Side chains at the interface between a nanobody and a DUF4440 protein

The target was a bacterial protein containing a DUF4440 domain. Its binding site combined helices, strands and loops, and offered a mixture of aromatic, aliphatic and acidic side chains.

Target sequence: MNSSFEHALAHHLDTIRRKDIKAFCDTLIQDERLTLILPNGTLMQGYDAIAEFHQHWFADPDWSMTLEQLSTTQTAEMANALFSVVYDDLDPDGKPYRLRYFLSLTFVLEDEQWRLLLDQNTMLPDHSG

Starting nanobody sequence: QVQLQESGGGLVQPGGSLRLSCAASGSTFSGLYFGWYRQDPGKGRELVALILIGGNTQYAGSVKGRFTISRDNAKNTVYLEMSSLKPEDTAVYYCNALDIEKSMRPKEFWGQGTQVTVSS

Here is the predicted structure of the unmutated complex.
Amino acid sequence: MNSSFEHALAHHLDTIRRKDIKAFCDTLIQDERLTLILPNGTLMQGYDAIAEFHQHWFADPDWSMTLEQLSTTQTAEMANALFSVVYDDLDPDGKPYRLRYFLSLTFVLEDEQWRLLLDQNTMLPDHSG
Amino acid sequence: QVQLQESGGGLVQPGGSLRLSCAASGSTFSGLYFGWYRQDPGKGRELVALILIGGNTQYAGSVKGRFTISRDNAKNTVYLEMSSLKPEDTAVYYCNALDIEKSMRPKEFWGQGTQVTVSS
Repeated sequence: MNSSFEHALAHHLDTIRRKDIKAFCDTLIQDERLTLILPNGTLMQGYDAIAEFHQHWFADPDWSMTLEQLSTTQTAEMANALFSVVYDDLDPDGKPYRLRYFLSLTFVLEDEQWRLLLDQNTMLPDHSG
Repeated sequence: QVQLQESGGGLVQPGGSLRLSCAASGSTFSGLYFGWYRQDPGKGRELVALILIGGNTQYAGSVKGRFTISRDNAKNTVYLEMSSLKPEDTAVYYCNALDIEKSMRPKEFWGQGTQVTVSS
């Protein structure tokens, strides 16, 4: 189970929980294929841009997340995990707010390591039936 | 709270050069991501270039090596240096600012656009 997808996923999520930017960046594909889609639909591509975004985000002490794993799917060289997320933060005025979204994480196996390729966030509507 | 004003567009011959400027006012300039987008009639806006707070840049494949985005925090201005212009670069160019102070709820601001036309 060492180097397994489940171990790589757990490690990746732990780096986010600890806001450990160095450990987090080591879990990523480190080239132009890396992709981030934010809850508002903003698309970022490339390791340098996405690493800088997370450096800024992890430096913010105000937010926290609760994740519930919904599914995993794995092939020999690709894997995905899907979560529902409750995200708590403070706005610039110090007022609390909460977001709910799905988080989809896609990993690829390269050079015997599972590394994150795609981080996609999809905002959940407040009043969908 | 962020206002963006583009300038520098115009008519240029193929192979020519232009410099677009985007003057920003309002919030702290140095804390924003900036981008240039372009739009042909009947199409959506596409990202041309992005510059982050730390100065890292990203370019669309079609402009890589020909266009350069830069920022001058002292002048609150973002530039797009365009060289080796082609008719395919004809579009309205929009300046975009992204405030990622709260990264999972970023705020987005747009300028009015400036026309670039590449033709003989």

Residues are numbered sequentially along each chain, not by an antibody convention. All structures and binding outcomes were estimated by computation, and none was measured. Each design put a mutation into the template, meaning the best nanobody so far. Mutations always refer to the binder, whose binding loops are CDR1, CDR2 and CDR3.

1. The first mutation was Gly55→Ser in CDR2, where the glycine only grazed target Glu52. When it was put into the binder, predicted affinity rose sharply, and this design became the template. Ser55 made no steady contact with the target, so the contacts did not explain the gain. Serine is less flexible than glycine and may have steadied the loop.

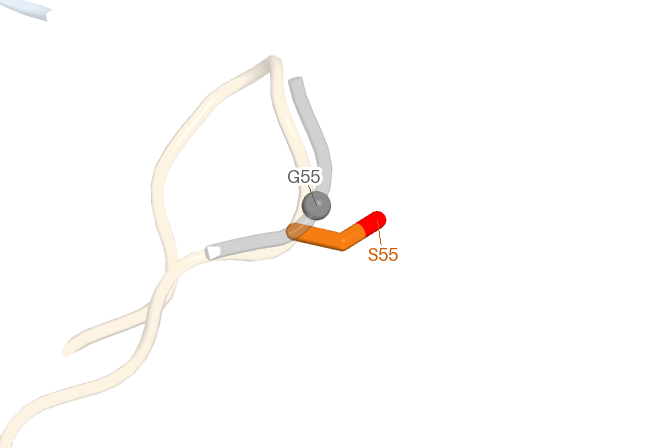
Gly55→Ser, with the old side chain gray and the new one orange; target residues, blue in these close-ups, are too distant to appear here. Each close-up shows one of several predicted models, with close polar atoms joined by dashes; the text counts only contacts that most of the models share.

2. Ile100→Ser changed a CDR3 residue that lay against target Phe53 and His56 and hydrogen-bonded to His56 through its backbone. With serine in place, the target was predicted to be engaged less well than by the template. Ser100 held no lasting contact, and binder Met104 lost target Pro39 and Tyr101. The isoleucine's hydrophobic bulk probably helped seat CDR3 against these helical residues.

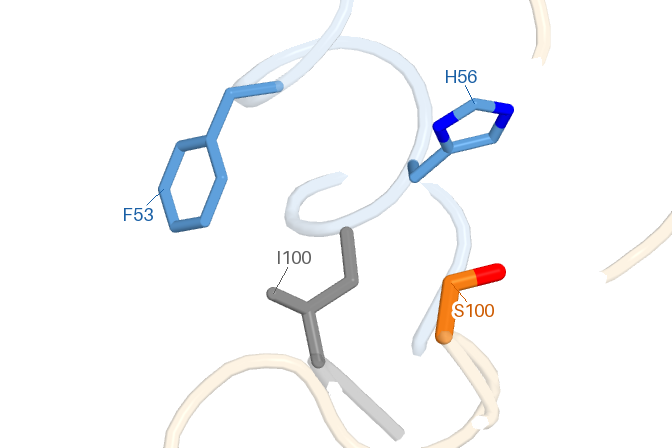
Ile100→Ser with target Phe53 and His56.

3. Gly54→Asn altered a CDR2 residue whose backbone hydrogen-bonded to target Glu52. Here the mutation kept predicted binding about steady, and the template was unchanged. Asn54 retained that bond and added a side-chain hydrogen bond and packing with Glu52. However, binder Asn56 lost its own bond to the same glutamate, so the gains and losses may have cancelled.

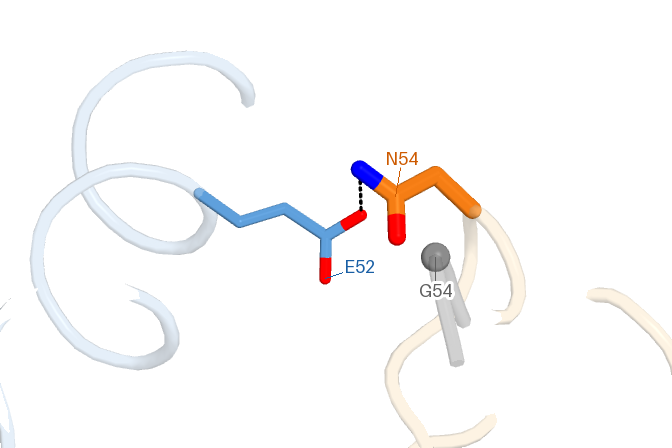
Gly54→Asn with target Glu52.

4. Arg105→Gly removed a CDR3 side chain that rested on target Tyr97 and Leu99. The affinity prediction was a steep decline from the template. The variant could not be placed on the target with confidence, so no new contacts could be read. Lost packing and a looser loop were both plausible causes.

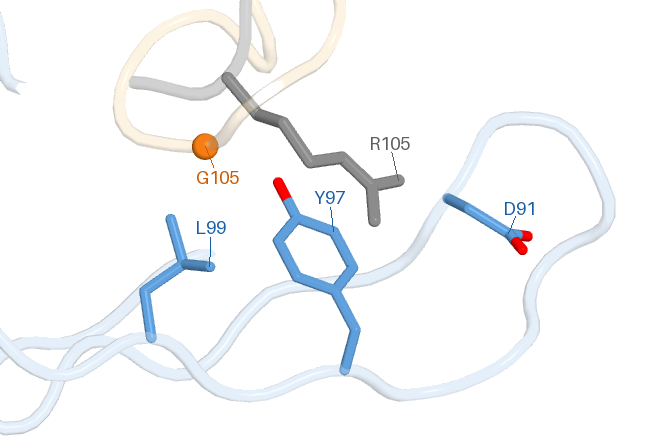
Arg105→Gly with target Asp91, Tyr97 and Leu99.

5. Arg105→Tyr placed an aromatic ring at the same position, where arginine spanned target Tyr97 and Leu99. This variant was predicted to bind the target worse, and arginine stayed. Tyr105 touched Leu99 but not Tyr97, suggesting that a large side chain was not enough unless it could reach both.

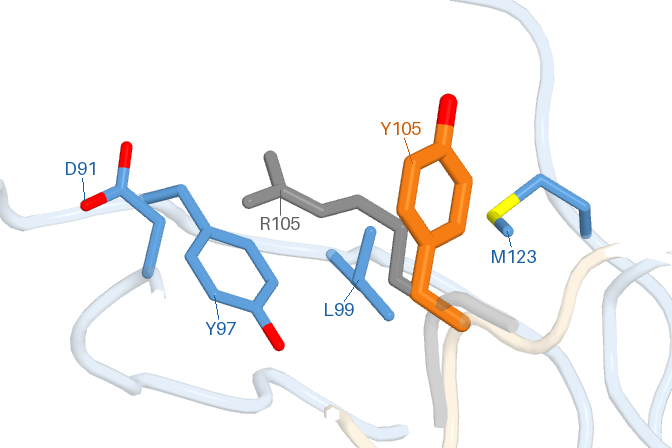
Arg105→Tyr with target Asp91, Tyr97, Leu99 and Met123.

6. Ser103→Val changed a CDR3 residue nestled against target Phe53 and Trp57. When valine was introduced, modelled affinity held, and the template was retained. Val103 met the same rings, while binder Ile100 lost target Phe53 and binder Met104 exchanged target Tyr101 for Leu99. A nonpolar group should suit an aromatic surface, but the branched shape may have shifted its neighbors enough to offset any benefit.

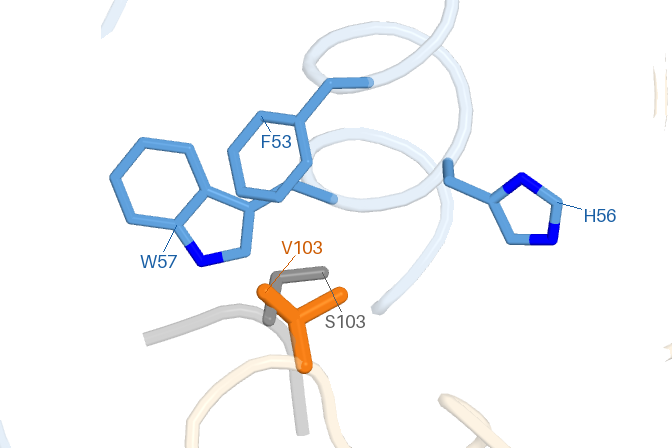
Ser103→Val with target Phe53, His56 and Trp57.

7. Ser103→Ala removed the hydroxyl from that same serine beside target Phe53 and Trp57. With alanine in place, the target was predicted to be engaged better, and this became the template. Ala103 kept contact with both rings, and binder Leu50 gained target Met44. The likely advantage was that a polar group no longer sat against a nonpolar surface, and no branch had been added in its place.

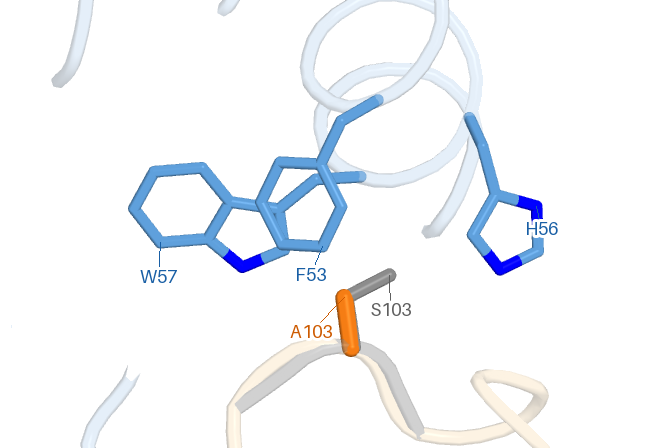
Ser103→Ala with target Phe53, His56 and Trp57.

8. Lys102→Gly removed a CDR3 side chain that formed salt bridges with target Asp60, Asp62 and Asp89, hydrogen-bonded to the backbone of Leu90 and lay against Pro92. Here the mutation lowered predicted binding greatly and was not kept. Gly102 merely brushed target Tyr97, and CDR2 lost contacts with target Met44 and Asp48. The lysine had probably anchored the loop by placing a positive charge among the clustered carboxylates.

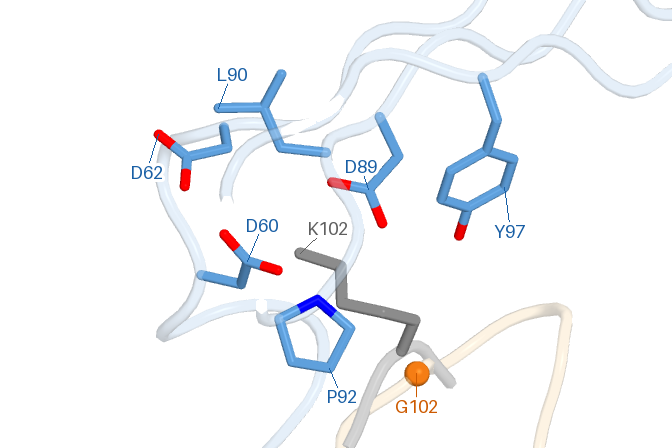
Lys102→Gly with target Asp60, Asp62, Asp89, Leu90, Pro92 and Tyr97.

9. Leu98→Phe enlarged a CDR3 residue that touched target Thr42. Predicted affinity showed a large decline from the template. Phe98 reached target Leu38 as well as Thr42, while binder Met104 traded target Tyr101 for Phe53. The ring may have been too bulky to fit without disturbing the loop; an added contact did not guarantee a better design.

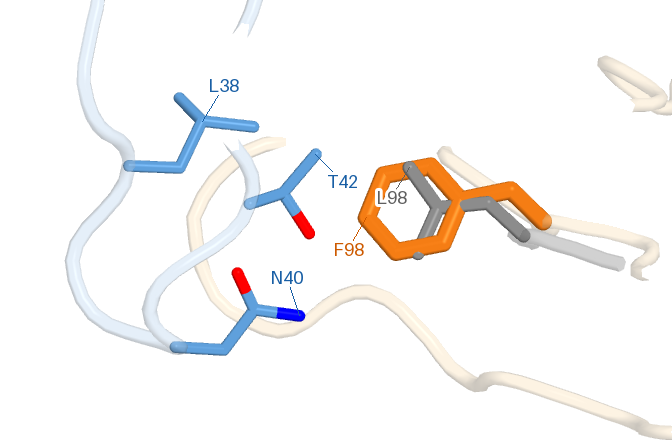
Leu98→Phe with target Leu38, Asn40 and Thr42.

10. Ala103→Met lengthened the side chain facing target Phe53 and Trp57. The variant was predicted to bind about as well as the template, so alanine remained. Met103 touched both rings and also target His56, but binder Ile100 lost its backbone hydrogen bond to that histidine. The position evidently had room for a flexible nonpolar chain, though the extra reach brought no net benefit.

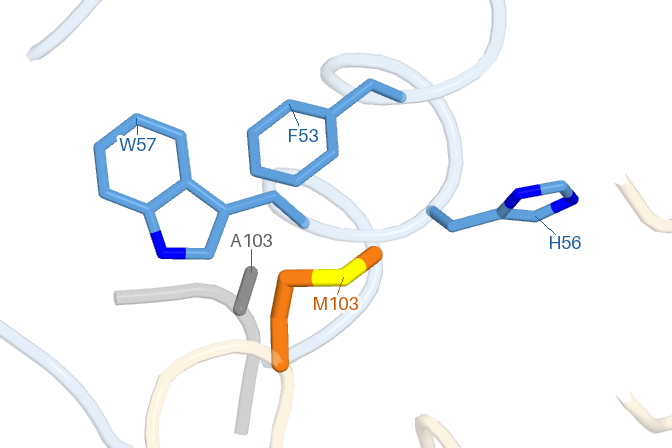
Ala103→Met with target Phe53, His56 and Trp57.

11. Gln58→Thr shortened a CDR2 residue that lay along target Met44 and Gln45 and hydrogen-bonded to the Gln45 backbone. When threonine was put in, predicted affinity rose, and the design became the template. Thr58 preserved all these interactions. Elsewhere, binder Tyr33 gained target Met44 as binder Leu52 lost it, and framework Leu47 gained target Leu43. A compact side chain may have let the nanobody settle closer to this strand while still satisfying its backbone.

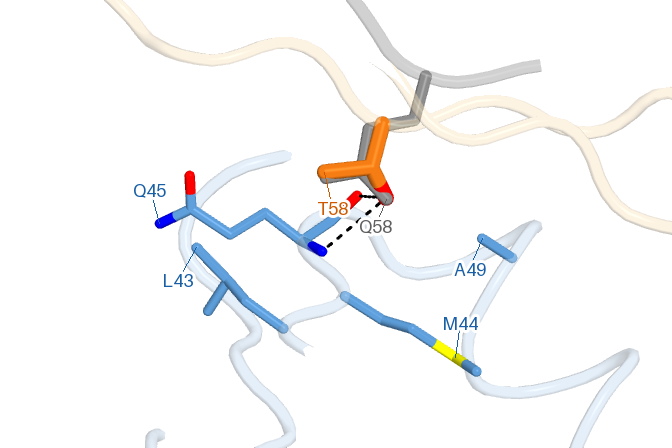
Gln58→Thr with target Leu43, Met44, Gln45 and Ala49.

12. Arg105→His again replaced the arginine lying across target Tyr97 and Leu99. With histidine in place, the target was predicted to be engaged about as well as by the template, which stayed unchanged. His105 touched both residues. Since histidine is usually mostly neutral, a flat, polar group covering this pair seemed more important than a full positive charge.

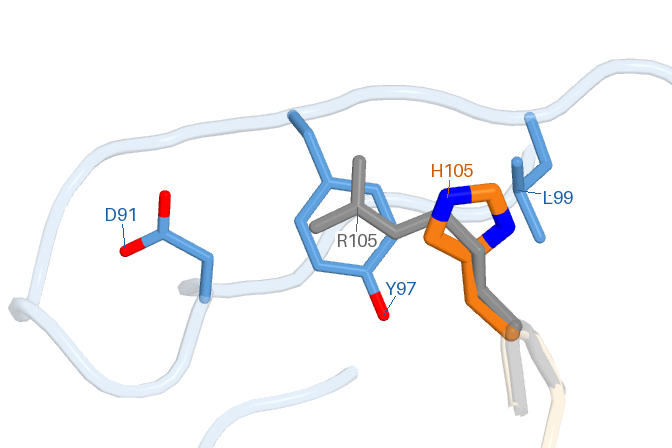
Arg105→His with target Asp91, Tyr97 and Leu99.

13. Gly54→Thr added a branched side chain where the glycine backbone bonded to target Glu52. Here the mutation lowered predicted binding sharply and was set aside. Thr54 made the same kinds of contact with Glu52 as the tolerated asparagine had, so those contacts did not explain the difference. Binder Leu47 and Leu50 lost target Leu43 and Met44. Glycine and asparagine readily adopt turn conformations that threonine resists, so backbone strain was a possible cause.

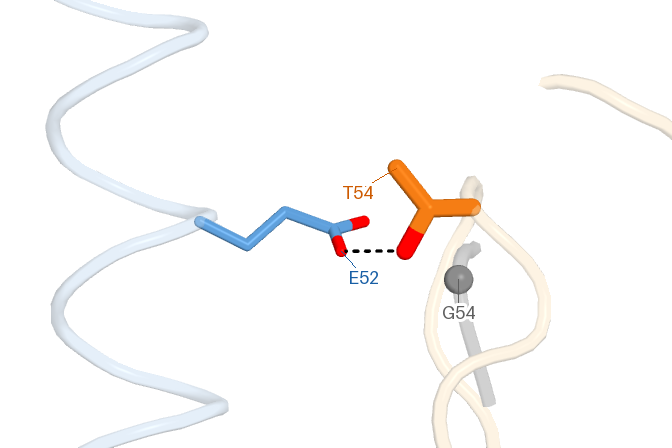
Gly54→Thr with target Glu52.

14. Arg105→Leu put a purely aliphatic group where arginine met target Tyr97 and Leu99. The affinity estimate fell far below that of the template. Leu105 retained only Tyr97, and framework Lys64 lost a salt bridge with target Glu32. Across this position's variants, only histidine had matched arginine, and only histidine had reached both target residues. Hydrophobicity alone apparently could not replace that fit.

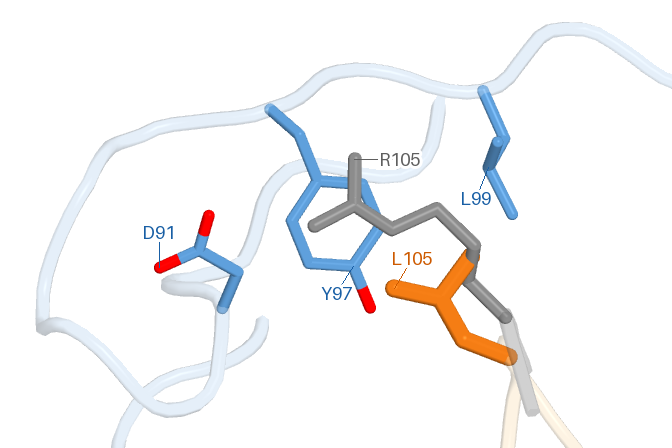
Arg105→Leu with target Asp91, Tyr97 and Leu99.

15. Thr58→Asn exchanged the threonine that touched target Met44 and Gln45 and bonded to the Gln45 backbone. This variant was predicted to bind worse, and threonine was kept. Asn58 made the same contacts, which therefore did not account for the decline. Farther away, the salt bridge from binder Lys64 to target Glu32 disappeared and binder Glu108 gained a hydrogen bond to target Asn40, perhaps reflecting a shift in pose.

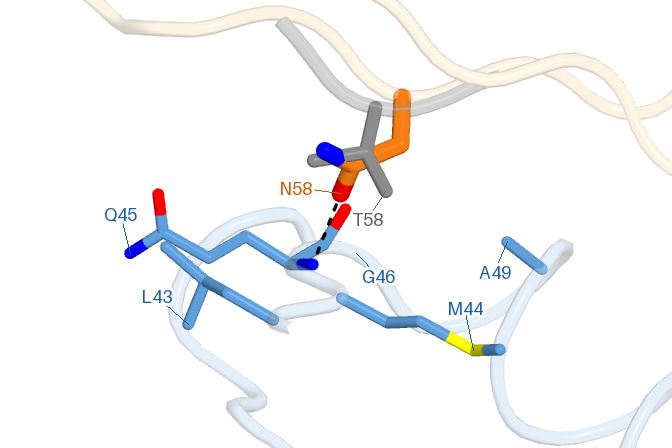
Thr58→Asn with target Leu43, Met44, Gln45, Gly46 and Ala49.

16. Thr58→Phe set an aromatic ring in place of the threonine beside target Met44 and Gln45. When it was introduced, computed affinity fell steeply, and the template stood. Phe58 still touched Gln45 but lost Met44 and the hydrogen bond, while binder Leu47 and Leu50 lost target Leu43 and Met44. The ring had no hydrogen-bonding group and probably also held the nanobody away from the strand.

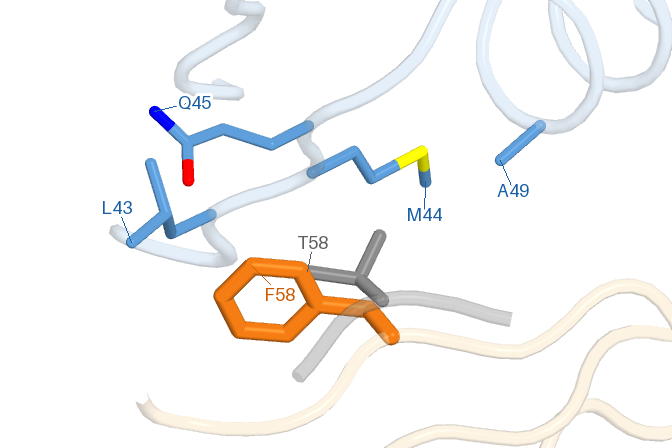
Thr58→Phe with target Leu43, Met44, Gln45 and Ala49.

17. Leu98→Glu introduced a charge at a leucine that, in this template, only skimmed target Asn40 and Thr42. With glutamate in place, the target was predicted to be engaged less well, so leucine stayed. Glu98 found no stable partner, and binder Tyr33 lost target Met44 and Phe53. Together with the phenylalanine result, this suggested that a medium-sized nonpolar residue supported the surrounding interface despite making little contact itself.

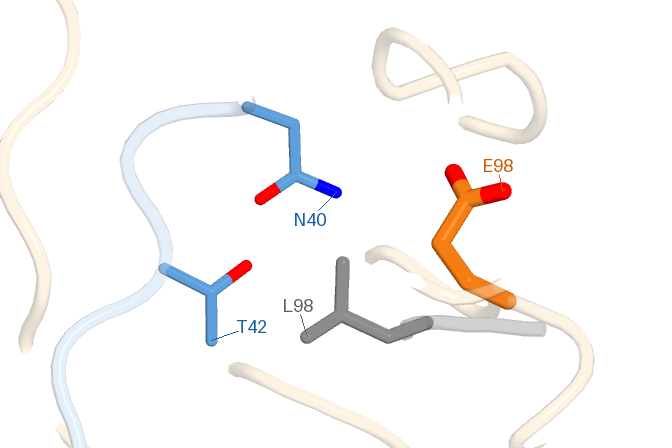
Leu98→Glu with target Asn40 and Thr42.

18. Lys102→Ile replaced the lysine that paired with target Asp60, Asp62 and Asp89 and also contacted Leu90 and Pro92. Here the mutation lowered predicted binding and was not adopted. Ile102 lost those interactions and leaned on target Tyr97 instead. That packing may explain why the decline was milder than with glycine, although the templates differed. Neither replacement could complement the acidic cluster.

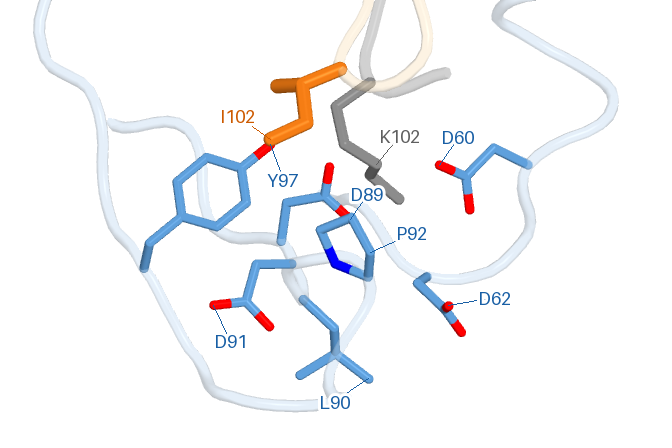
Lys102→Ile with target Asp60, Asp62, Asp89, Leu90, Asp91, Pro92 and Tyr97.

The best design overall was design 11, carrying Gly55→Ser + Gln58→Thr + Ser103→Ala. It was predicted to bind far better than the starting nanobody, and its interface was modelled with confidence.

Final nanobody sequence: QVQLQESGGGLVQPGGSLRLSCAASGSTFSGLYFGWYRQDPGKGRELVALILIGSNTTYAGSVKGRFTISRDNAKNTVYLEMSSLKPEDTAVYYCNALDIEKAMRPKEFWGQGTQVTVSS

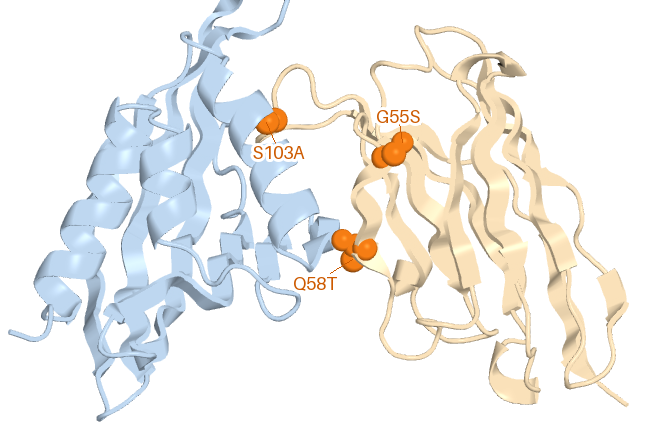
The whole final complex, with the target pale blue, the binder pale orange and the side chains that differ from the start shown as orange spheres.

In CDR3, the predictions favored a positively charged Lys102 among target Asp60, Asp62 and Asp89, and a hydrophobic Ile100 beside target His56. Position 103 did best with alanine or methionine against target Phe53 and Trp57, while position 105 called for arginine or histidine spanning target Tyr97 and Leu99. Binder Met104 contacted target Pro39, Trp57, Tyr87 and Tyr101, but was never varied, so its preferences remained unknown.

In CDR2, the predictions favored a compact, hydrogen-bonding Thr58 along target Met44 and Gln45, and glycine or asparagine at position 54, where the loop bonded to target Glu52. Serine was strongly preferred to glycine at position 55, despite having no steady target contact.

The predictions argued against removing the charge at binder position 102, putting serine at 100 or threonine at 54, and replacing Leu98 with phenylalanine or glutamate. They also disfavored phenylalanine or asparagine at 58, and glycine, leucine or tyrosine at 105. Overall, they favored keeping the charged anchor and the close packing around it over simply adding bulk or contacts.